Engineer: What surface does the binder cover on this glyoxalase from Fluviicola?

The target sequence is: MMRSSLLPEIFFDESVDSSGLELFQNQHLRAILKYQNDYLNLLVLDCCKQMNPNLSNLPQKERNRFIRQTIQNNQALRNQCVGLIVSFLELDQFTWYLNHKTDCNKRILQMVEKRVLKD

The starting minibinder, 72 residues long, is: MLEEKKKELKRLEEILEQAEKRKKKFQQLSEVAKENGQEEAYNQAFSGLMSLMIDVMAMISKVKEEIEELES

This is the structural model for those sequences.
Amino acid sequence: MMRSSLLPEIFFDESVDSSGLELFQNQHLRAILKYQNDYLNLLVLDCCKQMNPNLSNLPQKERNRFIRQTIQNNQALRNQCVGLIVSFLELDQFTWYLNHKTDCNKRILQMVEKRVLKD
Amino acid sequence: MLEEKKKELKRLEEILEQAEKRKKKFQQLSEVAKENGQEEAYNQAFSGLMSLMIDVMAMISKVKEEIEELES
Repeated sequence: MMRSSLLPEIFFDESVDSSGLELFQNQHLRAILKYQNDYLNLLVLDCCKQMNPNLSNLPQKERNRFIRQTIQNNQALRNQCVGLIVSFLELDQFTWYLNHKTDCNKRILQMVEKRVLKD
Repeated sequence: MLEEKKKELKRLEEILEQAEKRKKKFQQLSEVAKENGQEEAYNQAFSGLMSLMIDVMAMISKVKEEIEELES
């Protein structure tokens, strides 16, 4: 069966469910986010500290809730995180991103949140 | 603390340098976005990268001022 040669380019819409996004995440986004881990943490935590200078003194659960809420509520921060990550996509990856932007942005931000909220 | 501020400055400068390199590569993707009818998505992502660079430059300026105050 020659299914593997047909997967991404011929049957582009075959994986339009959540598994297509999971595959994109595992193949491309994880590596980019791992590479950018230190910068993402700096960016997000600096934004959070500006809004709450006492952030480092909060209990971990309360700190994590504040960071999560800040990412969720601050559109400028979200755009910055997305812009940074998407800028690392290659041409074919970027084309896929453009066709799945809404779900992909949501997933990117979930992944950023997970990396910043280290318990 | 002076040493912590100098480390912060170095990290911020590395972020800006990296963002400037990614900006150039990202601009090359403009034609792909136009060809796919997705120029709005490209503009939104690029605007995010530019916003990051502006904020980082402001953070650099502030940290430099703080270092000068600590050294005086």

Analyst: It covers a mostly helical patch, where the target's Tyr39, Leu42, Leu84, Phe88 and Phe94 offer nonpolar surface alongside polar Gln36, Asp46 and Gln80 and a loop at Leu89 and Glu90. Two binder helices lie across it. Every structure and binding outcome here is a computational prediction, with no measurement behind it.

Engineer: The binder's Ala33 only grazes target Leu98. What does leucine in place of Ala33 do?

Analyst: It is predicted to impair binding. The variant has no reliable bound arrangement, so I can only suggest that the site has little room for a larger side chain.

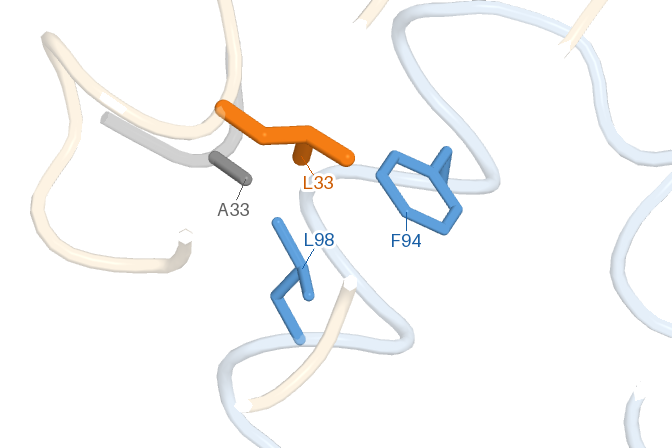
Leucine in place of Ala33, overlaid on the earlier pose near target Phe94 and Leu98, with the old side chain gray, the new one orange and target residues blue. Only one of the repeated predictions is pictured each time, with dashes for its possible hydrogen bonds; the discussion ignores those that don't recur across predictions.

Engineer: And threonine in place of Ala45, which brushes target Gly83 and Val86 from the second helix?

Analyst: The calculation disfavors it and cannot place the binder with confidence. Threonine branches close to the backbone, so it may crowd the site or weaken the helix.

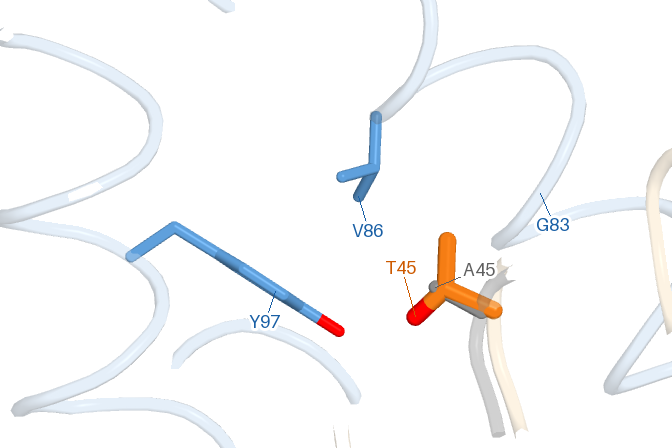
Threonine in place of Ala45, near target Gly83, Val86 and Tyr97.

Engineer: What about methionine in place of Gln18, with glutamine in place of Ala33?

Analyst: Binder Gln18 hydrogen-bonds to target Gln36 and rests against Phe88, while Ala33 lies at the edge of target Leu98. The pair is predicted to impair binding, and the docking becomes uncertain. A lost hydrogen bond or added bulk could be responsible.

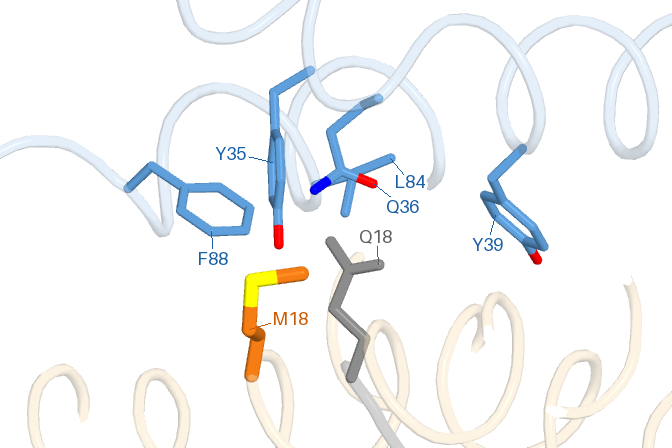
Methionine in place of Gln18, near target Tyr35, Gln36 and Phe88.

Engineer: Binder Arg22 lies against target Ser87 and Phe88 and hydrogen-bonds to the Ser87 backbone. How does tryptophan in place of Arg22 fare?

Analyst: It is disfavored, with no dependable model of the complex. A rigid ring probably cannot reach that backbone as the flexible arginine does.

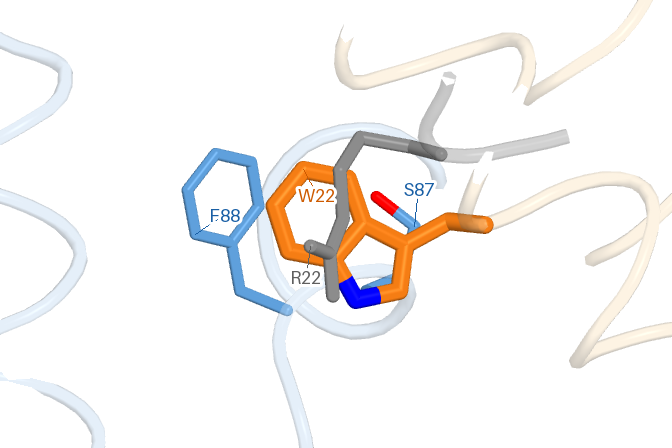
Tryptophan in place of Arg22, beside target Ser87 and Phe88.

Engineer: Suppose we have glutamate in place of Arg22 and tyrosine in place of Phe26?

Analyst: That alters the same backbone contact, plus a ring nestled against target Val86, Ser87 and Phe94. It is predicted to impair binding severely, so the starting design remains the baseline. No trustworthy pose emerges. Glutamate cannot donate arginine's hydrogen bond, and the tyrosine hydroxyl may be awkward to bury, but their effects cannot be separated.

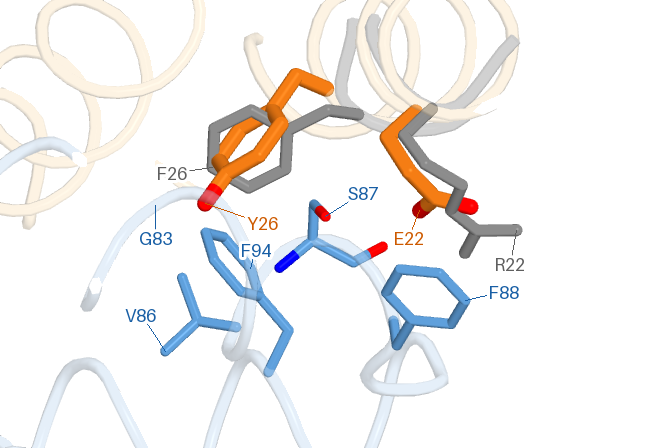
Glutamate in place of Arg22 and tyrosine in place of Phe26, near target Val86, Ser87, Phe88 and Phe94.

Engineer: What happens with phenylalanine in place of Ile15 and tyrosine in place of Leu29?

Analyst: Both sit on the first helix, Ile15 against target Tyr39 and Leu42, and Leu29 against target Leu91 and Phe94. The calculation strongly favors this variant, which becomes the baseline. Phe15 meets target Tyr39 and Leu84. Tyr29 keeps the leucine's partners, adds Glu90, and hydrogen-bonds to the target backbone at Leu89 and Leu91. The rings plausibly fill the surface better while the hydroxyl anchors the loop, though neither substitution can take the credit alone.

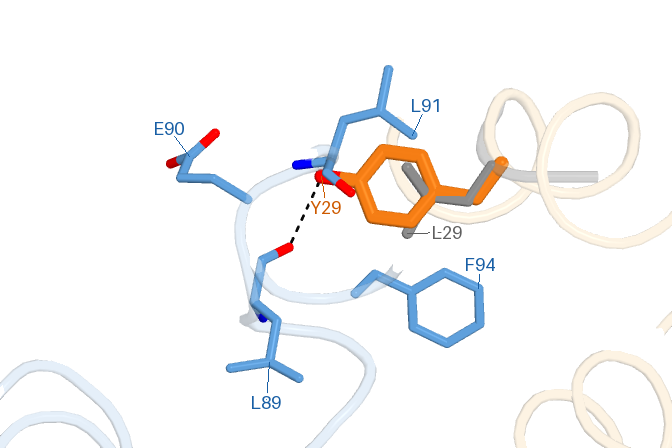
Tyrosine in place of Leu29, with target Leu89, Glu90, Leu91 and Phe94.

Engineer: With that phenylalanine against target Tyr39 and Leu84, what about methionine in place of Phe15?

Analyst: That is predicted to impair binding. Methionine keeps Tyr39 but loses Leu84, suggesting that a flat ring suits this spot better than a flexible chain.

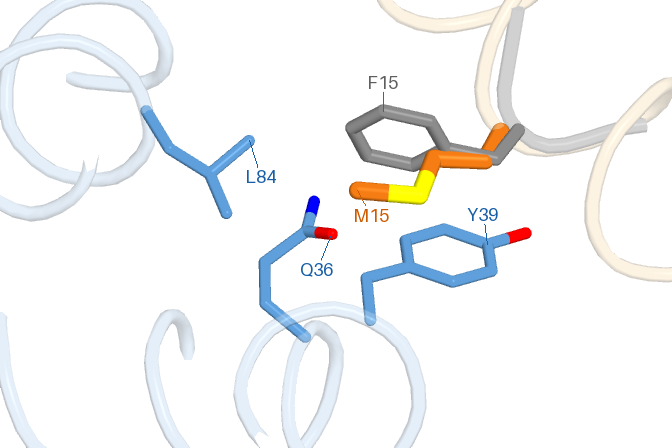
Methionine in place of Phe15, near target Gln36, Tyr39 and Leu84.

Engineer: And histidine in place of Phe15, together with isoleucine in place of Gln18?

Analyst: In the baseline, Phe15 has those same partners, and Gln18 hydrogen-bonds to target Tyr35 and Gln36 while leaning on Tyr35 and Phe88. Predicted binding is about unchanged, and the baseline stays. His15 touches only Tyr39, and Ile18 keeps the packing without the hydrogen bonds. Binder Leu52 and Val56 gain contact with target Tyr39, which may offset the losses.

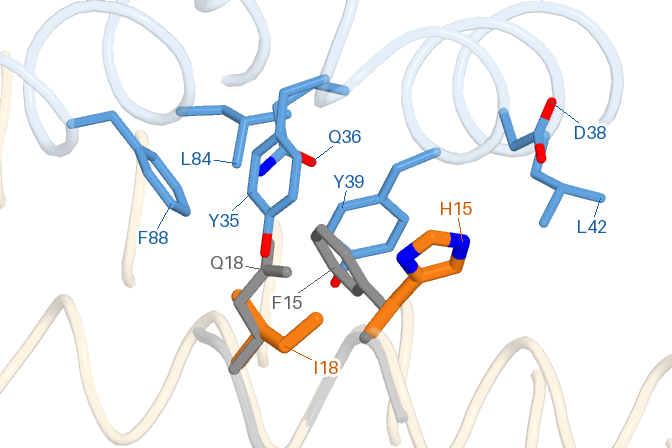
Histidine in place of Phe15 and isoleucine in place of Gln18, near target Tyr35, Gln36, Tyr39 and Phe88.

Engineer: What does aspartate in place of Ala33 do to that light contact with target Leu98?

Analyst: The variant is heavily disfavored. Asp33 merely skims target Thr95 and Leu98, so the contacts do not explain it. Aspartate's poor fit in helices, or the cost of partly shielding a charge from water, might.

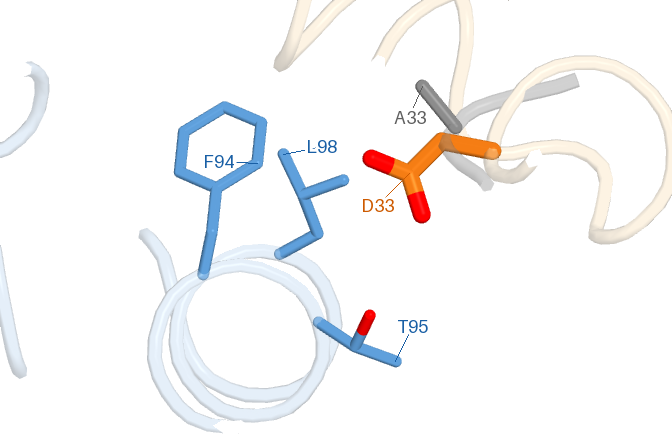
Aspartate in place of Ala33, near target Phe94, Thr95 and Leu98.

Engineer: Lys62, on the binder's second helix, has no consistent partner on the target. What about arginine in place of Lys62?

Analyst: It is predicted to improve binding and joins the baseline. Arg62 forms a salt bridge with target Asp46, probably because its longer reach and broad charged tip engage the carboxylate more readily.

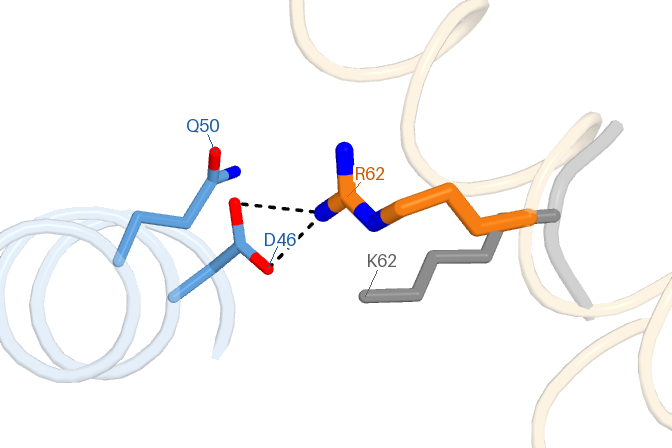
Arginine in place of Lys62, near target Asp46 and Gln50.

Engineer: How about isoleucine in place of Gln44 and glutamine in place of Met57?

Analyst: Gln44 only brushes target Lys101, and Met57 makes no lasting contact. The calculation shows no real preference, so neither is kept. Ile44 grazes target Asn79, Gln57 stays unengaged, and binder Met59 shifts from target Leu42 to Leu43. Both substituted positions seem peripheral.

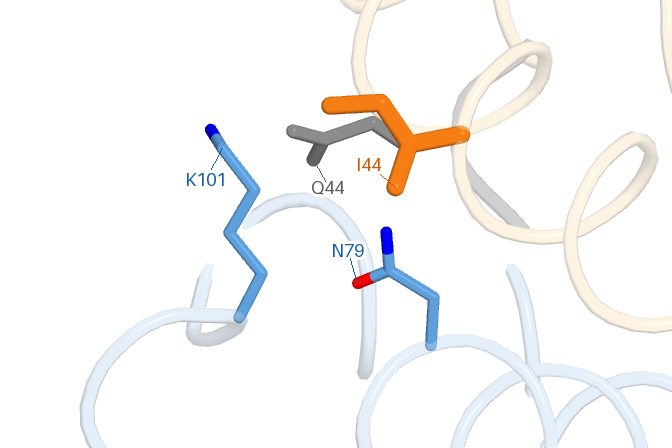
Isoleucine in place of Gln44, near target Asn79 and Lys101.

Engineer: What follows from valine in place of Arg22 with glutamine in place of Ala45?

Analyst: Arg22 now hydrogen-bonds to the target backbone at Ser87 and Leu89 and touches Phe88, while Ala45 skims target Gly83 and Val86. The pair is predicted to impair binding greatly. Val22 rests on Ser87 and Phe88 without those bonds. Gln45 meets target Val86 and Tyr97, hydrogen-bonding to the latter, but binder Gln38 loses its bond to the target's Leu98 backbone. The new contacts apparently cannot repay the lost ones.

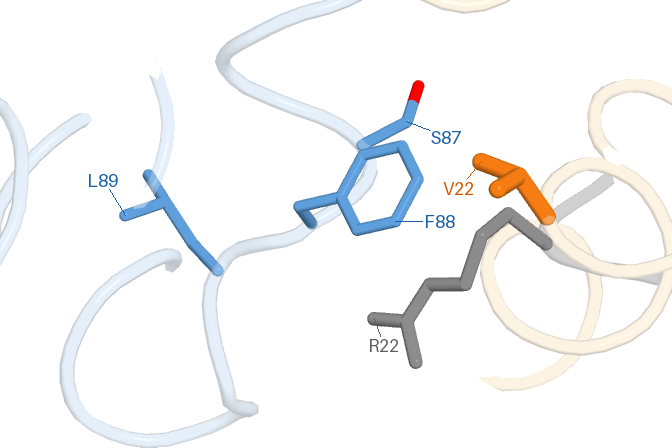
Valine in place of Arg22, with target Ser87, Phe88 and Leu89.

Engineer: And arginine in place of Tyr29, plus serine in place of Leu49?

Analyst: Tyr29 holds the target backbone at Leu89 and Leu91, and Leu49 lightly touches target Gly83, Leu84 and Ser87. This variant is strongly disfavored, and its placement is unresolved. Losing the ring, the leucine's nonpolar bulk, or both could be the cause.

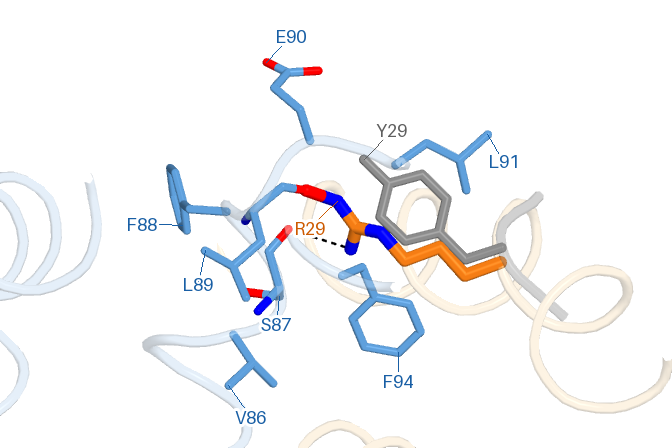
Arginine in place of Tyr29, near target Leu89, Glu90, Leu91 and Phe94.

Engineer: What about isoleucine in place of Gln44 by itself, at that faint contact with target Lys101?

Analyst: Predicted binding stays about level, and the baseline stands. Ile44 again grazes target Asn79, and binder Leu49 settles against target Leu84. This suggests that the earlier pairing hid no large opposing effects.

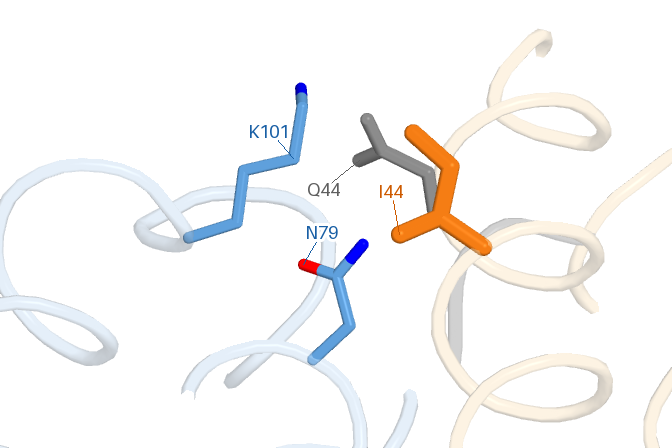
Isoleucine in place of Gln44, shown with target Asn79 and Lys101.

Engineer: How does aspartate in place of Asn36 fare with alanine in place of Leu49?

Analyst: Asn36 just reaches target Thr95, and Leu49 skims target Gly83, Leu84 and Ser87. The combination is predicted to impair binding sharply. Asp36 brushes target Thr95 and Asn99, and Ala49 only Gly83. Binder Gln44 gains a hydrogen bond to target Lys101, but binder Gln38 loses its bond to Leu98, the binder's Ser51 backbone its bond to Gln80, and Met59 its contact with target Leu42. The second helix may sit differently, through either substitution.

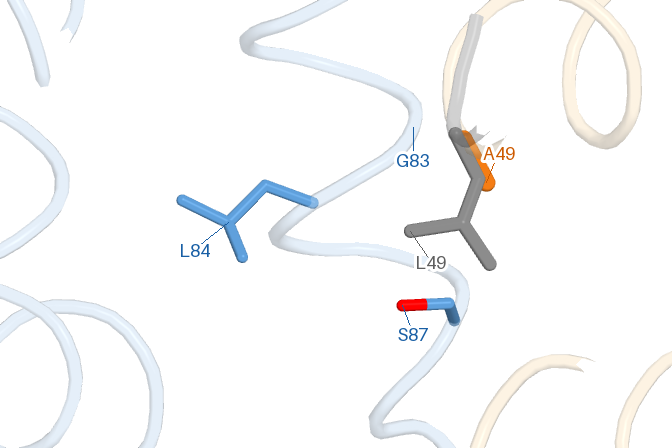
Alanine in place of Leu49, near target Gly83, Leu84 and Ser87.

Engineer: Binder Gln38 leans on target Leu98 and hydrogen-bonds to its backbone. What does glutamate in place of Gln38 do?

Analyst: It is roughly neutral in the calculation and is not kept. Glu38 still touches Leu98 but trades the hydrogen bond for a salt bridge with target Lys101, seemingly an even exchange.

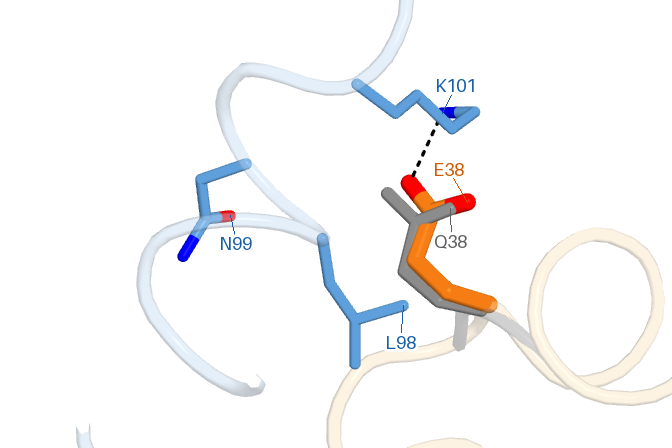
Glutamate in place of Gln38, near target Leu98, Asn99 and Lys101.

Engineer: Which design comes out best overall?

Analyst: The one with phenylalanine in place of Ile15, tyrosine in place of Leu29 and arginine in place of Lys62. It is predicted to bind far better than the start, with a confidently modelled interface.

Its sequence is: MLEEKKKELKRLEEFLEQAEKRKKKFQQYSEVAKENGQEEAYNQAFSGLMSLMIDVMAMISRVKEEIEELES

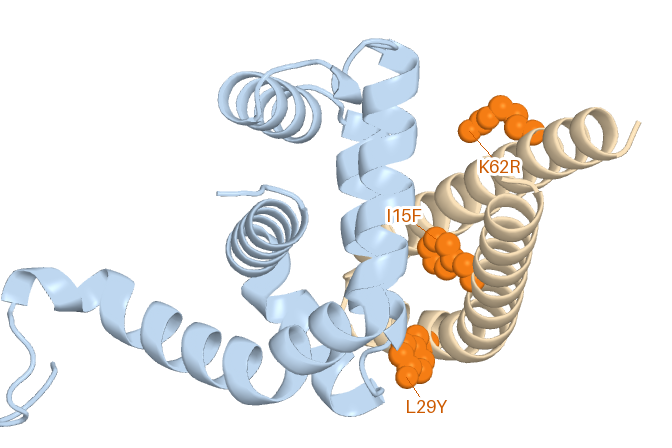
The final complex, with the target pale blue, the binder pale orange and side chains that differ from the start as orange spheres.

Engineer: So what does this target want from a binder?

Analyst: On the binder's first helix, the predictions favor a ring at position 15 against target Tyr39, with Arg22 and Tyr29 hydrogen-bonding to the backbone around the target's loop. Binder Phe26 covers target Ser87 and Phe94, and Lys25 pairs with target Glu90. On the second helix, they favor Arg62 opposite target Asp46, while polar Ser51 and Asp55 hold target Gln80 and nonpolar Leu52 meets target Leu84.

Binder positions 38 and 44 tolerate the substitutions tried. The calculations argue against enlarging Ala33 or Ala45, especially with aspartate at 33, and against replacing Arg22. Variants that replace Phe26 or Tyr29, or shrink Leu49, are also disfavored, though each carries a second substitution. Even a residue that scarcely touches the target may be worth keeping.